Binder changes against the plasminogen PAN domain

A phenylalanine on a strand is the only aromatic residue at the site examined here, on the PAN domain of plasminogen from Notamacropus eugenii. A valine adjoins it, and mostly polar and charged residues surround the pair. The binder is a helical minibinder of 91 residues. All structures and shifts in binding described here are computational predictions, not experimental observations.

Target sequence: ESLENYIKTEGASLSNSQKKQFVASSTEECEALCEKETEFVCRSFEHYNKEQKCVIMSENSKTSSVERKRDVVLFEKRI

Starting binder: SSREERELAKVLPLLAEIAKVDKKNRGVWESGARVATRAVKNGDYNALRATYNFLADTISKLTDKKARRVGRRLKRAFRRLLRAVFRAFHH

Here is the predicted structure of the unmutated complex.
Amino acid sequence: ESLENYIKTEGASLSNSQKKQFVASSTEECEALCEKETEFVCRSFEHYNKEQKCVIMSENSKTSSVERKRDVVLFEKRI
Amino acid sequence: SSREERELAKVLPLLAEIAKVDKKNRGVWESGARVATRAVKNGDYNALRATYNFLADTISKLTDKKARRVGRRLKRAFRRLLRAVFRAFHH
Repeated sequence: ESLENYIKTEGASLSNSQKKQFVASSTEECEALCEKETEFVCRSFEHYNKEQKCVIMSENSKTSSVERKRDVVLFEKRI
Repeated sequence: SSREERELAKVLPLLAEIAKVDKKNRGVWESGARVATRAVKNGDYNALRATYNFLADTISKLTDKKARRVGRRLKRAFRRLLRAVFRAFHH
């Protein structure tokens, strides 16, 4: 699915929401990991481009606190 | 086969081994193997180095003794891979 189905927030991270981590070289790769997740409903992901780090989560900014954080982009599924 | 491909062949079994011992981070080990393989294929030293840094950080947080031992072997093998890729594509 296209990133168009997500709300993008630069410089943001969800506090205490981390469910799984992966190595991912792009936001598209991270999105695909969120979409294919089966152990929980993936509602958001964060990509750390410089670190090639992908974090996928079951929360969004309505259910978890948002933290300002450099070098990360938060993507939340549109509802 | 190239030197970097031979060094990758030594790294991949260690990633598989640590994935069996440290299931909490299985996603990191498996995706690390995929991304490292792509970086070697593309000669992308910077992507490979970023991958190494993430794996090394994950290893630094391990508490299981067997996982830490495999992690040290993995770091050593991966550093050799980094050197091989650097030499192959940077002069």

Binder helices 2 and 3 face the target. From helix 2, Val28, Ser31 and Val35 lie along the target strand from Gln21 to Val23, while Arg34 and Arg38 pair with target Glu29. From helix 3, Ala47, Ala50 and Thr51 meet target Gln52, and Phe54 rests against target Phe22, Val23 and Lys53. Each round modifies the running best, initially this design, and is compared with it.

Round 1. T51N, in helix 3, is predicted to impair binding severely and is discarded. Binder Thr51 hydrogen-bonds to target Gln52, whereas the asparagine variant cannot be placed reliably on the target. Both side chains can form hydrogen bonds, so threonine's compact, branched shape may be what matters.

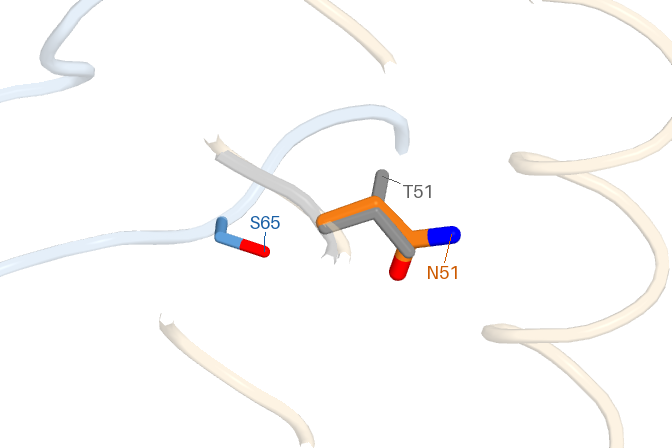
T51N near target Ser65, with the old binder overlaid on the new pose, the old side chain in gray, the new in orange and the target residue in blue. Here and below, any dashes link polar atoms that lie close in one sampled model; some don't hold up in repeat predictions, and the text doesn't count them.

Round 2. A47K, in helix 3, leaves predicted binding about the same and is not kept. The lysine preserves the backbone hydrogen bond to target Gln52 and adds packing against target Ser25 and Gln52. Binder Arg38, however, loses its links to target Ser25 and Glu29, which may cancel the gain.

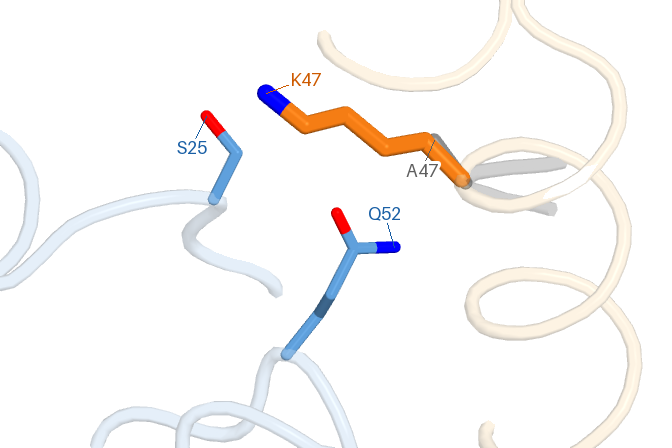
A47K with target Ser25 and Gln52.

Round 3. F54L, in helix 3, is disfavored by the calculation, so phenylalanine stays. Leucine still reaches target Val23 and Lys53 but not Phe22, and the backbone of binder Ala47 loses its hydrogen bond to target Gln52. The larger, flat ring probably covers this nonpolar patch more fully.

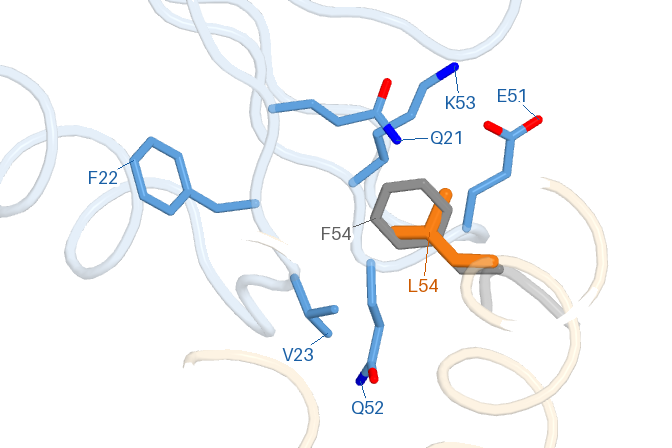
F54L with target Phe22, Val23 and Lys53.

Round 4. V28F and S31L in helix 2, with T51Y and F54T in helix 3, make the design far less likely to bind, by the model, and are dropped. No dependable bound arrangement emerges. Leucine cannot reproduce the hydrogen bond from binder Ser31 to the backbone of target Val23, and the ring at binder position 54 is gone, but neither loss can be singled out.

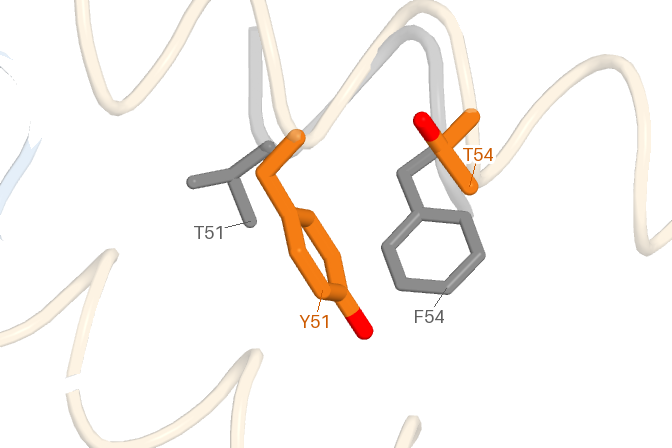
F54T and T51Y, with the old binder overlaid on the new pose.

Round 5. G27D, in helix 2, is predicted to improve binding and enters the running best. Glycine only grazes target Gln21 and Phe22, while aspartate packs against Phe22. The added contact may explain the gain, and replacing a flexible glycine may also steady the helix.

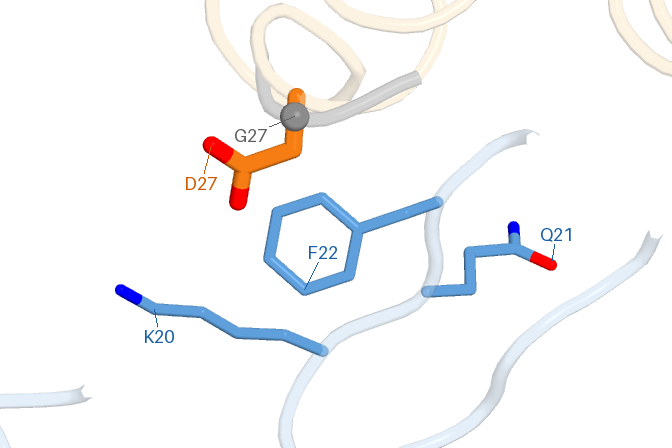
G27D with target Lys20, Gln21 and Phe22.

Round 6. D27Y, S31Y and V35M in helix 2, with T51I in helix 3, are strongly disfavored by the calculation and are set aside. The original helix 2 residues fit against target Phe22 and Val23, but the variant's placement is uncertain. Bulkier side chains may hold the helix off the strand, although their separate effects are unknown.

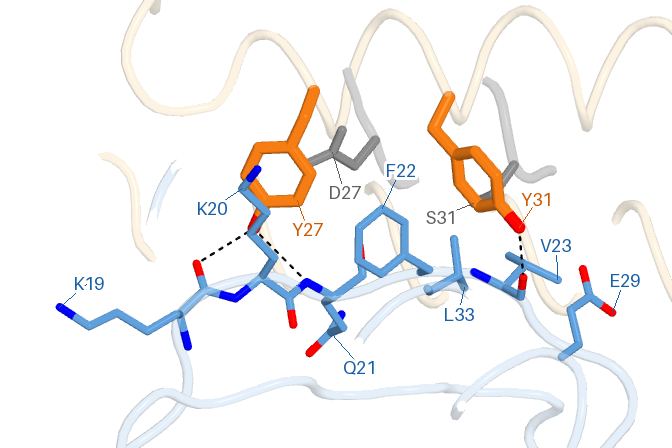
D27Y and S31Y with target Lys19 to Val23, Glu29 and Leu33.

Round 7. V21L, W29F, A47K and F86Y, in helices 1 to 4 respectively, are predicted to improve binding slightly, and all are carried forward. Only binder position 47 has lasting target contact, with lysine packing against target Ser25 and Gln52 in place of alanine's backbone hydrogen bond. A47K alone makes little difference in round 2, so the contacts leave the gain unexplained. Binder Thr51 also loses its hydrogen bond to target Gln52, suggesting that this bond is dispensable.

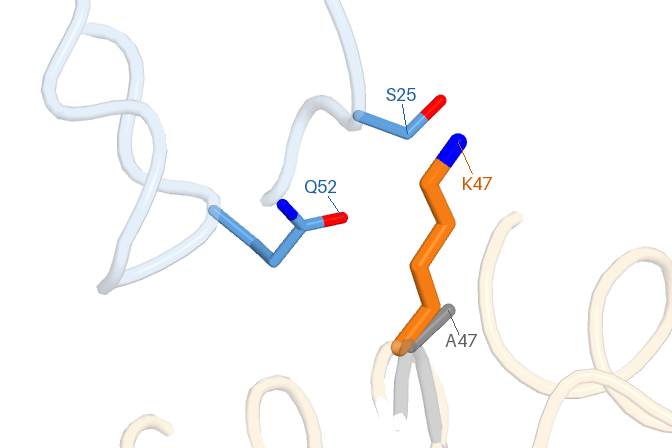
A47K beside target Ser25 and Gln52.

Round 8. With G32W and V35W in helix 2 and A50R in helix 3, the design is much less likely to bind, by the model, and the running best stands. Binder Gly32 and Val35 sit by target Val23, and binder Ala50 by target Gln52. The variant has no trustworthy docked structure, plausibly because these spaces cannot hold so much added bulk.

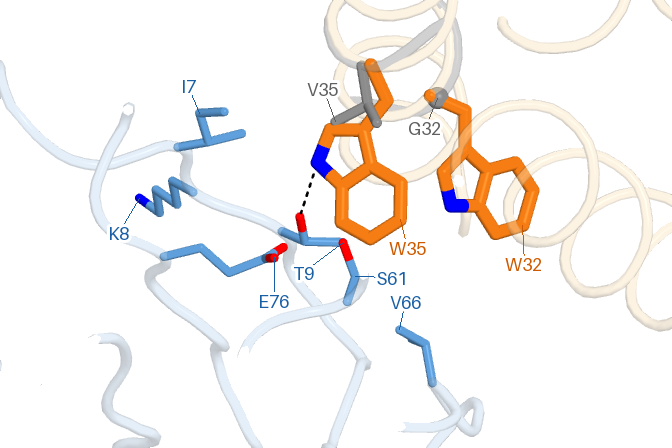
V35W and G32W, with the old binder overlaid on the new pose, near target Ile7, Lys8, Thr9, Ser61, Val66 and Glu76.

Round 9. A9R, V28L and K47T, in helices 1 to 3 respectively, are about neutral in the calculation and are not adopted. Binder position 9 stays off the interface. Leu28 extends its packing from target Gln21 to Phe22, and binder Asn25, Asp27 and Thr51 gain contacts with target Gln21, Lys20 and Val23, respectively. Losses may offset these gains, as Thr47 gives up most of lysine's contact and binder Phe54 leaves target Phe22.

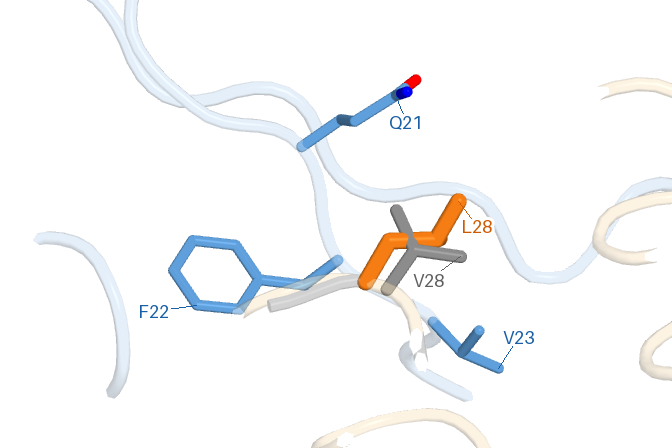
V28L with target Gln21, Phe22 and Val23.

Round 10. R26A and A39L in helix 2, with K65P in helix 4, are favored by the calculation and join the running best. Binder positions 26 and 65 make no persistent target contact before or after, and Leu39 merely brushes target Gln52. Binder Lys47 trades packing against target Ser25 for a hydrogen bond to its backbone. That bond or an effect within the binder's fold may contribute, but no single change can be credited.

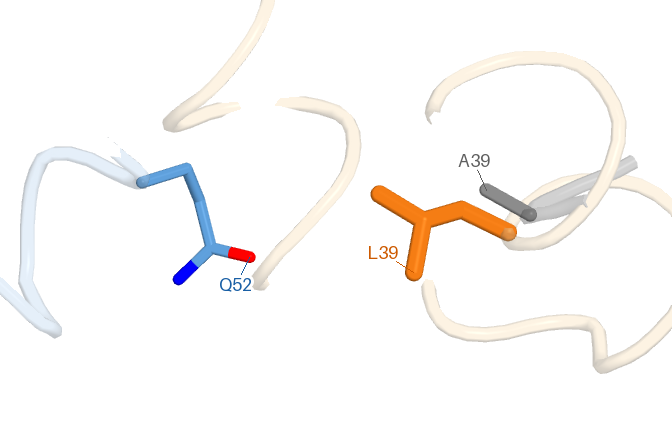
A39L with target Gln52.

Round 11. L39A and K41R in helix 2, with K47A and F54L in helix 3, are predicted to impair binding greatly and are rejected. Binder Ala39 and Arg41 lack steady target contact. Leu54 loses phenylalanine's reach to target Gln21 and Phe22, Ala47 lacks lysine's bond to target Ser25, and binder Arg34 parts from target Glu29. Renewed contacts from binder Ala47, Ala50 and Thr51 to target Gln52 apparently fail to compensate.

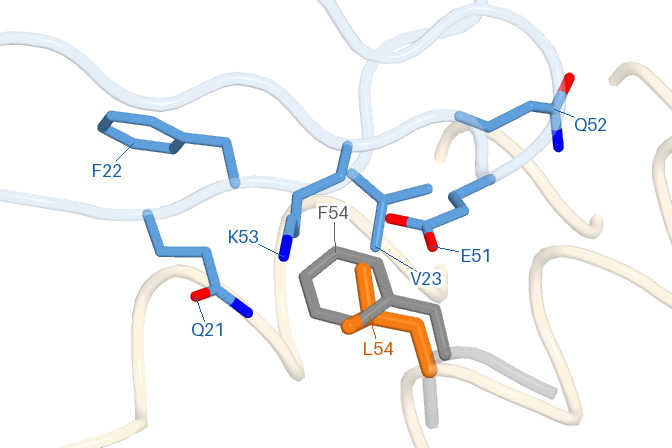
F54L with target Gln21 to Val23 and Glu51 to Lys53.

Round 12. D27S in helix 2, F54L in helix 3, and K66R and Y86K in helix 4 leave the design about as likely to bind, by the model, and none is retained. Leu54 again misses target Gln21 and Phe22, and binder Lys47 loses its bond to target Ser25. Ser27 keeps the packing against target Phe22 and adds a hydrogen bond to the backbone of target Gln21, which may make up the difference. The helix 4 positions remain outside the interface.

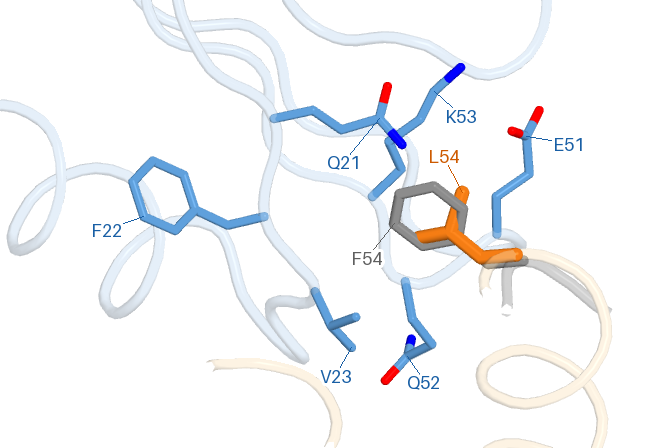
F54L beside target Gln21, Phe22, Val23 and Lys53.

Round 13. A26K and V35N in helix 2, with K66R and R83K in helix 4, have little effect on predicted binding, so the running best is unchanged. Of these, only binder position 35 engages the target. Asparagine keeps valine's contact with target Val23 and hydrogen-bonds to target Val23, Ser25 and Glu29. The benefit may be offset by the cost of stripping water from polar groups, or by the lost salt bridge between binder Arg34 and target Glu29.

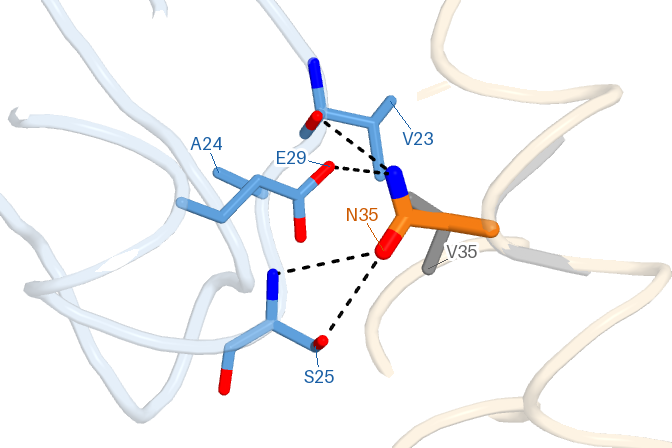
V35N with target Val23, Ala24, Ser25 and Glu29.

Round 14. T51I and F54L in helix 3, with K66R in helix 4, are predicted to impair binding and are not kept. Ile51 packs against target Val23 and Gln52, which threonine only skims, but Leu54 retains only target Lys53, and Arg66 has no stable contact. Binder Arg34 and Lys47 also lose their bonds to target Glu29 and Ser25. The result is consistent with round 3, though it does not isolate F54L.

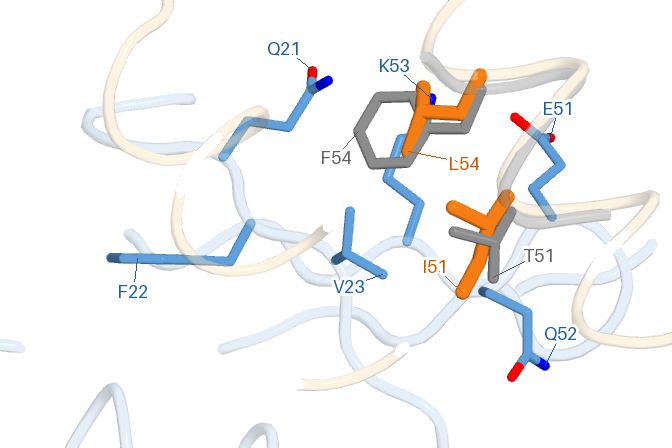
F54L and T51I with target Phe22, Val23, Gln52 and Lys53.

Round 15. V28N and V35K in helix 2, with K47H and F54R in helix 3, are heavily disfavored by the calculation and are discarded. The model finds no credible complex. Binder Val28, Val35 and Phe54 cover target Gln21 to Val23, and making them all polar or charged probably undermines that packing.

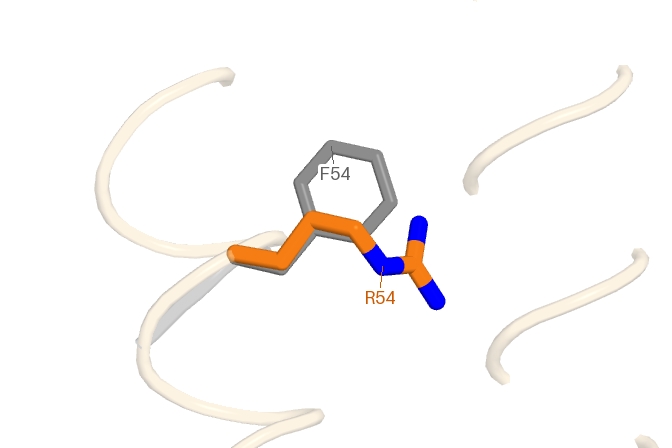
F54R, with the old binder overlaid on the new pose.

The best design overall comes from round 10 and carries V21L, R26A, G27D, W29F, A39L, A47K, K65P and F86Y. By the model, it is far more likely to bind than the starting design, and its interface is predicted with confidence.

Final binder: SSREERELAKVLPLLAEIAKLDKKNADVFESGARVATRLVKNGDYNKLRATYNFLADTISKLTDPKARRVGRRLKRAFRRLLRAVYRAFHH

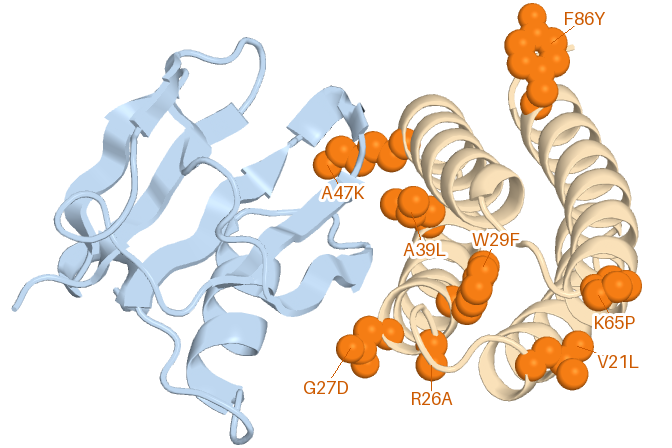
The final complex, with the target in pale blue, the binder in pale orange and side chains that differ from the start as orange spheres.

The predictions favor a binder that covers the target strand from Gln21 to Val23 with an aromatic ring and compact neighbors. Binder Phe54 supplies the ring, and designs with leucine there fare worse, except for one that also carries Ser27. On helix 2, aspartate is preferred to glycine at position 27, and Ser31 bonds to the target backbone, although it is never varied alone. In combination with other changes, binder position 28 tolerates leucine and position 35 asparagine in place of valine.

Around this core, the favored design pairs binder Arg34 and Arg38 with target Glu29, sets binder Lys47 against target Ser25 and Gln52, and keeps binder Ala50 and Thr51 small. The predictions argue against asparagine at binder position 51, against several bulky replacements facing the strand, and against turning the nonpolar contacts polar or charged all together.